# Substitutions in a nanobody against a cupin barrel protein

The starting design is a 120-residue nanobody that sits, mainly through CDR3, on loops and strands of a Cupin 2 conserved barrel domain-containing protein. All structures and binding outcomes here are computed, and none has been measured.

Target sequence: MKKYSLQKMTRGWFIGDFSPACLKTKAAEAGVKLYKKGDYEEAHFHKVATEVTAIISGKAKVNGRRYGAGDILVIEPGECADFLALEDVRTVVIKIPGAPNDKFIKEGPGNAEHCNPHGGKRKPLPRRRL

Starting nanobody: EVQLAESGGGLVEPGGSLRLSCAASGRTFSIYDMGWGRQAPGKQRELVATINRRGYPNYVDSVKGRFTISRDNAKNTVYLQMNSLKPEDTAVYYCNAARGGSSPTDSNSWGQGTQVTVSS

Modelled complex:
Amino acid sequence: MKKYSLQKMTRGWFIGDFSPACLKTKAAEAGVKLYKKGDYEEAHFHKVATEVTAIISGKAKVNGRRYGAGDILVIEPGECADFLALEDVRTVVIKIPGAPNDKFIKEGPGNAEHCNPHGGKRKPLPRRRL
Amino acid sequence: EVQLAESGGGLVEPGGSLRLSCAASGRTFSIYDMGWGRQAPGKQRELVATINRRGYPNYVDSVKGRFTISRDNAKNTVYLQMNSLKPEDTAVYYCNAARGGSSPTDSNSWGQGTQVTVSS
């Protein structure tokens, strides 16, 4: 059994195809995110990865809707999401697969403003292999 | 998106010091985790120092104790103080900006780079 420290990881990411990592793999990326009240992540999407974000503590607004501790958000490829910390927030985030250069911010006239302006209702999932 | 301009590189003797600066523009600086990467000839670019939105730094082992990263949110600037420089520190140094919480494989903003050369 090997011990690692979250504080030594790049932005809290501890599994993935990067260094340092506790487990180097392309199959997934995993991290712990720490937010201060008022921290904001601009609307973005992934083309390949599904992102799963579990809120461990605190409250957040995502696509205009409020979420709190115990909530788990599944964000499909192509689905835009922002993130506003309404208080100090801790999350666990998993992305499957671990796709490089897969995070995009909507650009161009009007594109960013249309990215999940209505609270980001999840599309009905096609049957997906997990 | 965010635009980054590095300065402060140069030629220095082993054991010497340099201070790199990176000015950020185009987006709100305070939402970014900042960093310095370097790329030696024939090698991949590596992040050597990072500083998150709250000012907490992190370093790779090869520079720990010799390099200090800092940020000034009022001036939209990040610094790298490099002390006790060694020939193996010779590289192009790039300023890096990542959206807070982005994975290391996500798209990042990089500057044009500034050359640091450590030779006798």

Numbering is sequential along each chain, with no antibody scheme. In CDR3, the backbone of G101, S102 and S103 hydrogen-bonds to a target patch formed by R11, W13 and K33, while P104 rests against target T10, W13 and F18. Binder S103 and T105 hydrogen-bond to target E29. Salt bridges join binder R54, R99 and D106 to target D39, E42 and K95, respectively.

All substitutions are in the binder. Each variant is compared with the baseline, the best design up to that point.

## D106->R

With D106->R in CDR3, the nanobody is far less likely to bind, by the model. The aspartate lies near the like-charged target E29, but it also pairs with target K95 and lies against K103. Arginine plausibly brings repulsion from both lysines, and the variant cannot be placed reliably.

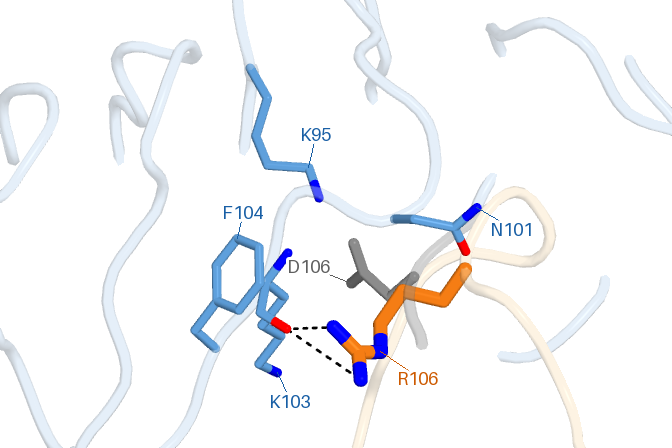
D106->R beside target K95, N101 and K103, with the old side chain in gray, the new one in orange and target residues in blue. These views use one predicted model apiece and draw its polar contacts as dashes; a bond that most other predictions lack is treated as absent in the text.

## R27->K, R99->Y, S103->L and S107->T

Combining R27->K, R99->Y, S103->L and S107->T makes predicted binding less likely. Positions 27 and 107 have little target contact to lose. Tyrosine, however, cannot reproduce R99's salt bridge to target E42, and leucine lacks a hydroxyl for target E29. Those losses are plausible causes, though the new arrangement is uncertain.

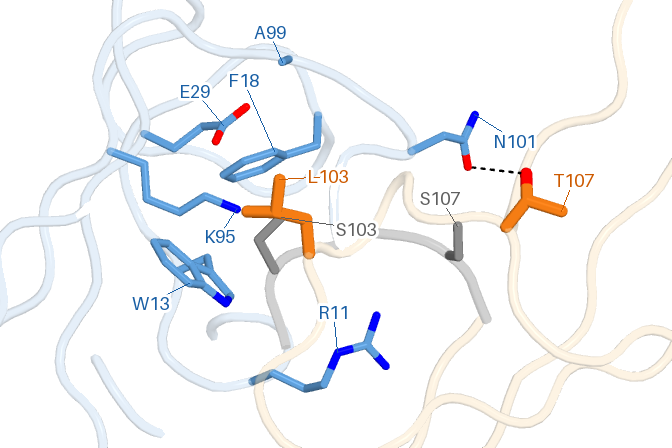
S103->L and S107->T, with target R11, W13, E29 and N101.

## R53->M, S102->E, S103->P and D106->G

The model finds R53->M, S102->E, S103->P and D106->G together less likely to bind. R53 only grazes the target, whereas S102, S103 and D106 make polar links to target K103, E29 and K95, respectively. Proline and glycine may also reshape CDR3, but there is no dependable structure to check.

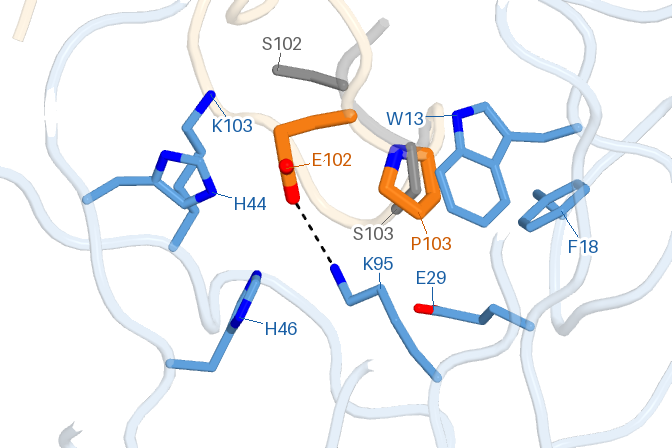
S102->E and S103->P near target W13, E29, K95 and K103.

## D33->S and S102->T

D33->S with S102->T lowers the modelled likelihood of binding. D33 in CDR1 lies against target R11, and the S102 backbone bonds to target R11 and W13. Removing an acid beside the arginine, or adding a branched side chain to the loop, could unsettle this patch. The variant's placement is unresolved.

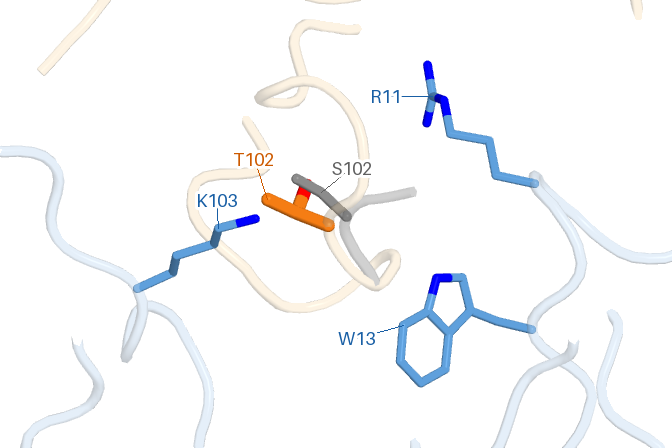
S102->T with target R11, W13 and K103.

## S107->P

S107->P is more likely to bind, by the model, and becomes the baseline. Serine only brushes target N101 and K103, while the proline ring settles against both. Proline also restricts the backbone, which may steady the CDR3 segment just before it.

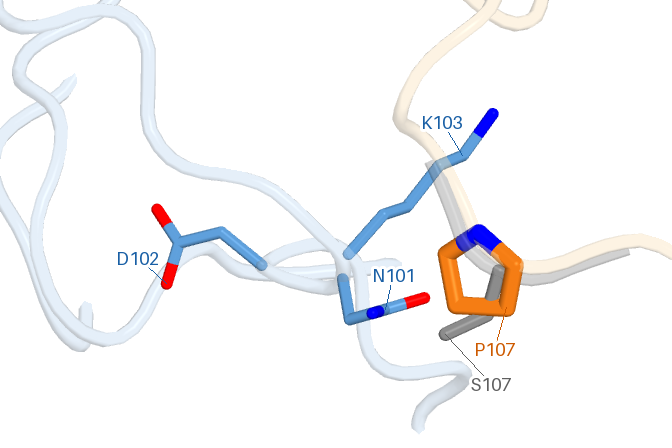
S107->P next to target N101, D102 and K103.

## D106->Y

On the P107 baseline, D106->Y makes binding less likely in the model. Tyrosine still leans on target K103 but gives up the salt bridge to K95, suggesting that bulk cannot replace the charge. Binder N58 also loses its hydrogen bond to target Q7, and P107 its packing against target K103.

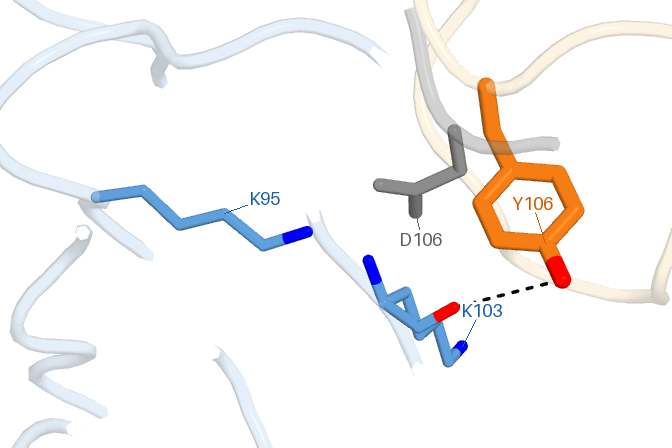
D106->Y alongside target K95 and K103.

## G100->L

G100->L leaves the predicted chance of binding about the same. This CDR3 glycine scarcely reaches target E41, whereas leucine lies against Y35, D39 and E41. The contacts do not explain why the added packing brings no gain, and the baseline keeps glycine.

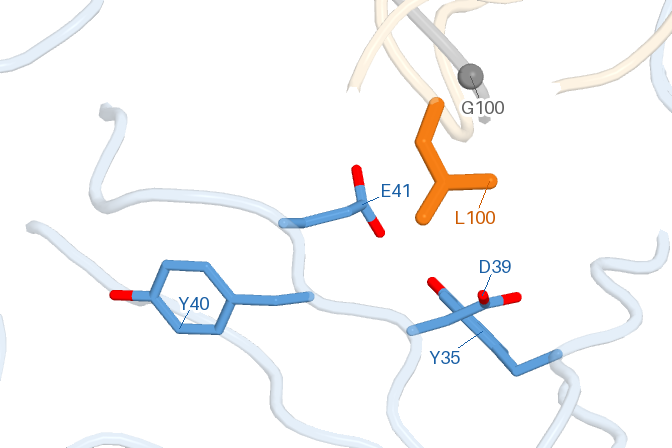
G100->L with target Y35, D39, Y40 and E41.

## N108->S

By the model, N108->S is about as likely to bind as the baseline. Neither side chain makes a lasting target contact from this late CDR3 position, which fits the result. The substitution is not kept.

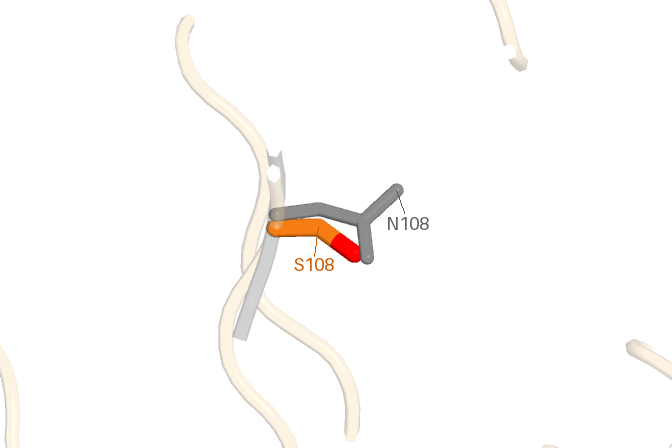
N108->S, with no target residue near enough to draw.

## A98->L and S103->P

Predicted binding becomes far less likely with A98->L and S103->P. A98 lies at the edge of target R11, where leucine may be crowded. Proline removes the hydroxyl that bonds to target E29 and could distort the backbone that meets R11. No reliable complex emerges to distinguish these possibilities.

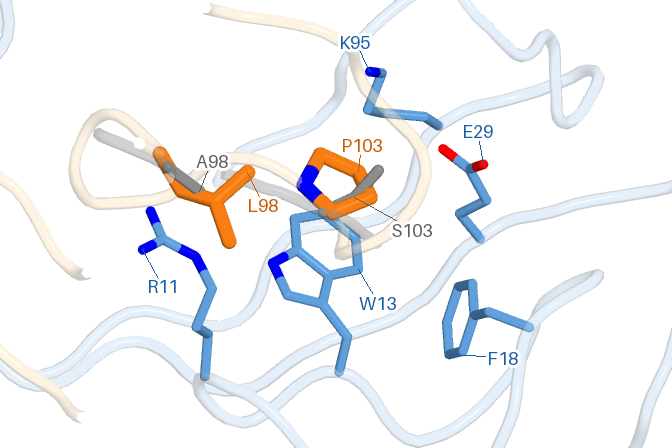
A98->L and S103->P among target R11, W13, F18 and E29.

## S102->E and T105->S

The variant carrying S102->E and T105->S is less likely to bind, according to the model. E102 keeps the backbone bonds to target R11 and W13 and forms a salt bridge with K103. S105 keeps the bonds to target E29 and N101 but loses packing against P100. Binder R27 also gains a salt bridge to target E107. These largely favorable contacts do not explain the decline.

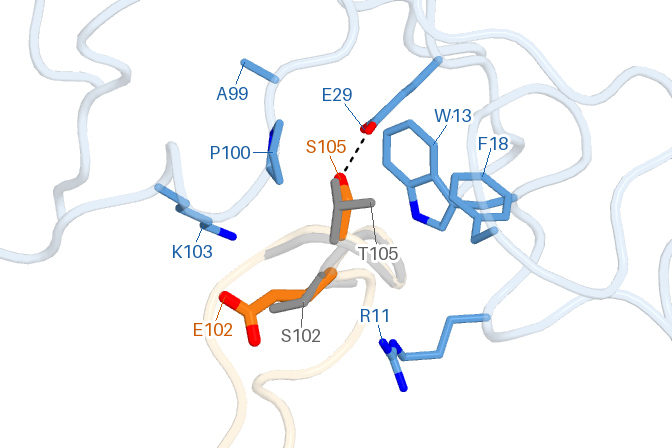
S102->E and T105->S with target R11, W13, E29, P100 and K103.

## D33->F and S102->N

Pairing D33->F with S102->N reduces the computed likelihood of binding. Phenylalanine still contacts target R11, asparagine preserves the bonds to target R11, W13 and K103, and binder G101 gains a backbone bond to target E41. The contacts show no clear cause, though losing the negative charge near R11 may matter.

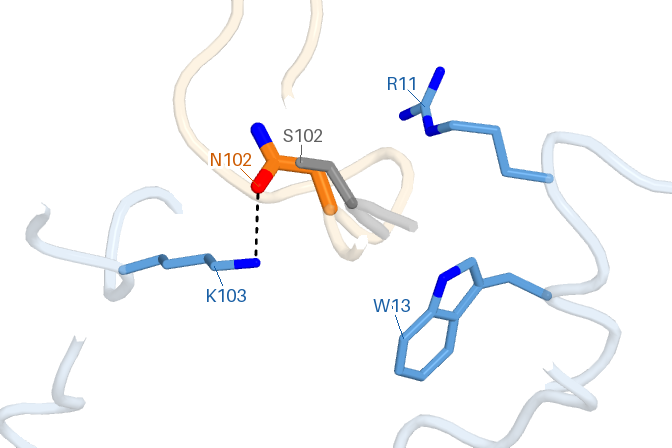
S102->N beside target R11, W13 and K103.

## I31->R and G101->F

With I31->R and G101->F, the model rates the nanobody more likely to bind, and both join P107 in the baseline. In CDR1, isoleucine hardly reaches target E42, while the longer, positive arginine pairs with it and lies against Y40. F101 keeps its backbone bond to target W13 and trades the one to K33 for packing across K33, Y35, D39 and E41, a surface that seems to suit a broad ring.

Elsewhere, binder S102 switches a hydrogen bond from target K103 to R11, and N58 loses its bond to target Q7. Either substitution, or both, could account for the gain.

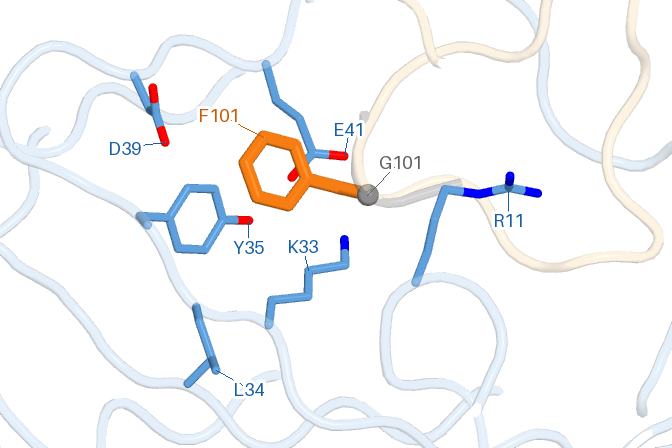
G101->F with target K33, L34, Y35, D39 and E41.

## R99->W, G100->Q, S103->F and P104->F

Against this baseline, R99->W, G100->Q, S103->F and P104->F make modelled binding far less likely. G100 has only glancing contacts, but the other substitutions remove the partners of target E42 and E29 and the proline seated on target T10, W13 and F18. Three large aromatics may also overfill the site, and the model finds no convincing fit.

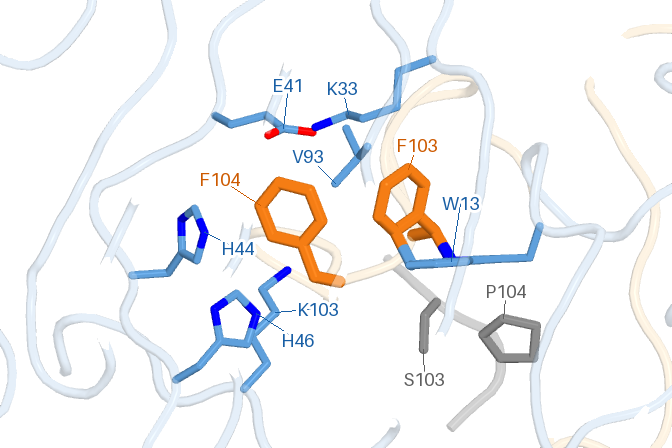
S103->F and P104->F near target W13, K33, E41 and K103.

## R54->V and T105->I

R54->V plus T105->I is far less likely to bind, by the model. Valine cannot maintain the CDR2 salt bridge to target D39, and isoleucine has no hydroxyl for target E29. Depriving both acids of a partner is a reasonable explanation, although the resulting geometry is uncertain.

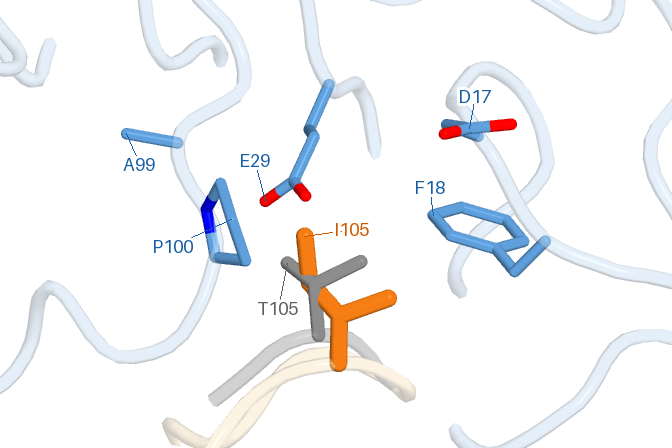
T105->I with target F18, E29, A99 and P100.

## D33->A, P104->I, T105->I and D106->T

The predicted chance of binding falls steeply with D33->A, P104->I, T105->I and D106->T. D33 normally touches target R11, and the other three engage the target's W13 patch, E29 and K95 in turn. Losing the proline ring, a well-placed hydroxyl and two charges probably undoes the loop's fit. No trustworthy placement remains.

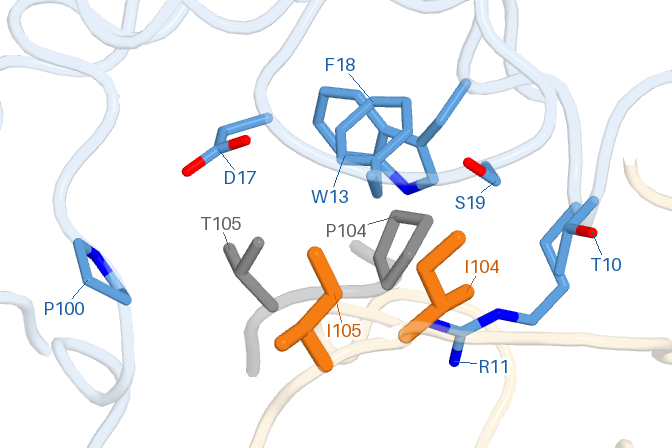
P104->I and T105->I among target T10, W13, F18 and P100.

## R53->N, R54->H, G100->I and T105->S

Together, R53->N, R54->H, G100->I and T105->S make binding more likely in the model, and all four enter the baseline. Three converge on target D39. N53 and H54 replace the arginines' salt bridges with hydrogen bonds, H54 rests against both D39 and K36, and I100 adds packing on D39. Shorter side chains may fit this spot better than two adjacent arginines.

S105 retains the bonds to target E29 and N101 without the P100 contact, and binder F101 now reaches target L34. No single substitution can be credited, particularly as leucine at 100 was neutral and S105 also appeared in a variant that fared worse.

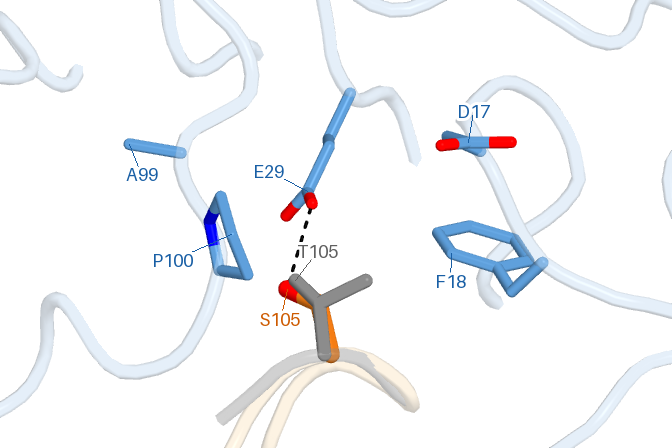
T105->S beside target F18, E29, A99 and P100.

## R31->I, S102->T, P104->G and P107->T

R31->I, S102->T, P104->G and P107->T leave the nanobody far less likely to bind, by the model. They remove the charge paired with target E42 and the ring lying on target T10, W13 and F18, and alter the serine bonded to target R11. P107 now only skims target N101, but replacing both prolines may loosen CDR3. The variant has no well-defined position, and the baseline stands.

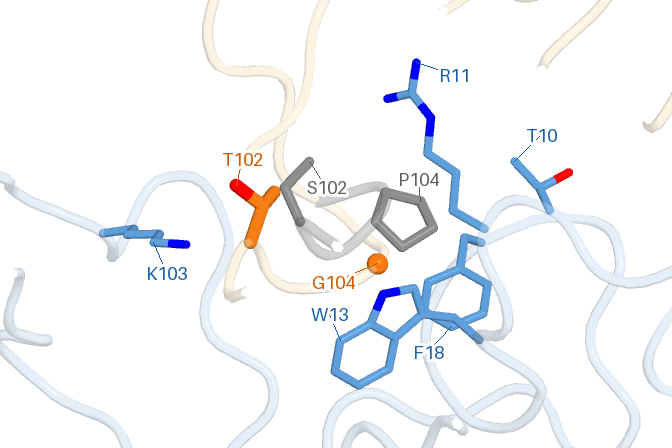
S102->T and P104->G with target T10, R11, W13 and F18.

## The resulting design

The best design carries I31->R, R53->N, R54->H, G100->I, G101->F, T105->S and S107->P. By the model, it is far more likely to bind than the starting nanobody, and its interface is predicted with confidence.

Final nanobody: EVQLAESGGGLVEPGGSLRLSCAASGRTFSRYDMGWGRQAPGKQRELVATINNHGYPNYVDSVKGRFTISRDNAKNTVYLQMNSLKPEDTAVYYCNAARIFSSPSDPNSWGQGTQVTVSS

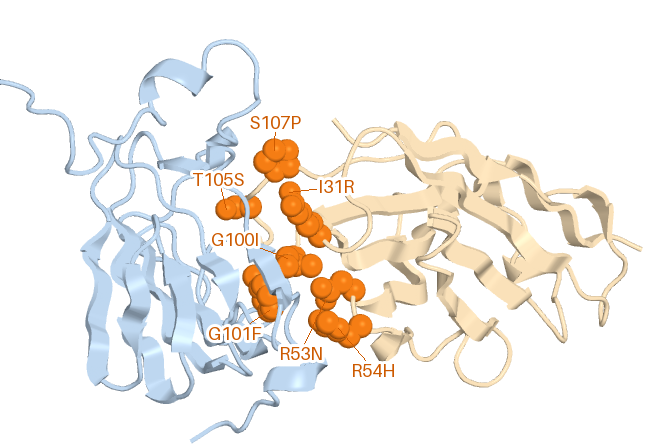
The whole final complex, with the target in pale blue, the binder in pale orange and side chains that differ from the start as orange spheres.

## What this target wants from a binder

The predictions favor a CDR3 core of small residues. S102 and S103 present their backbone to the target's R11 and W13 loop, and P104 sits on target T10, W13 and F18. Hydroxyls at 103 and 105 serve target E29, with either serine or threonine making the bond at 105. Aspartate at 106, paired with target K95, has the most direct support, since both single replacements fare worse.

Around this core, the predictions favor arginines at 31 and 99 for target E42, an aromatic at 101 over target K33 to Y35, and hydrogen-bonding side chains at 53 and 54 for target D39. These preferences come from grouped substitutions, and only proline at 107 is shown to help on its own. Position 100 accepts an aliphatic side chain, and 108 tolerates serine.

The predictions argue against a positive charge at 106, bulky residues or proline at 103, replacing P104, and a nonpolar side chain at 105. Every variant altering D33 or S102 also fares worse, though always with other substitutions present. Extra packing or a new salt bridge does not by itself ensure that predicted binding becomes more likely.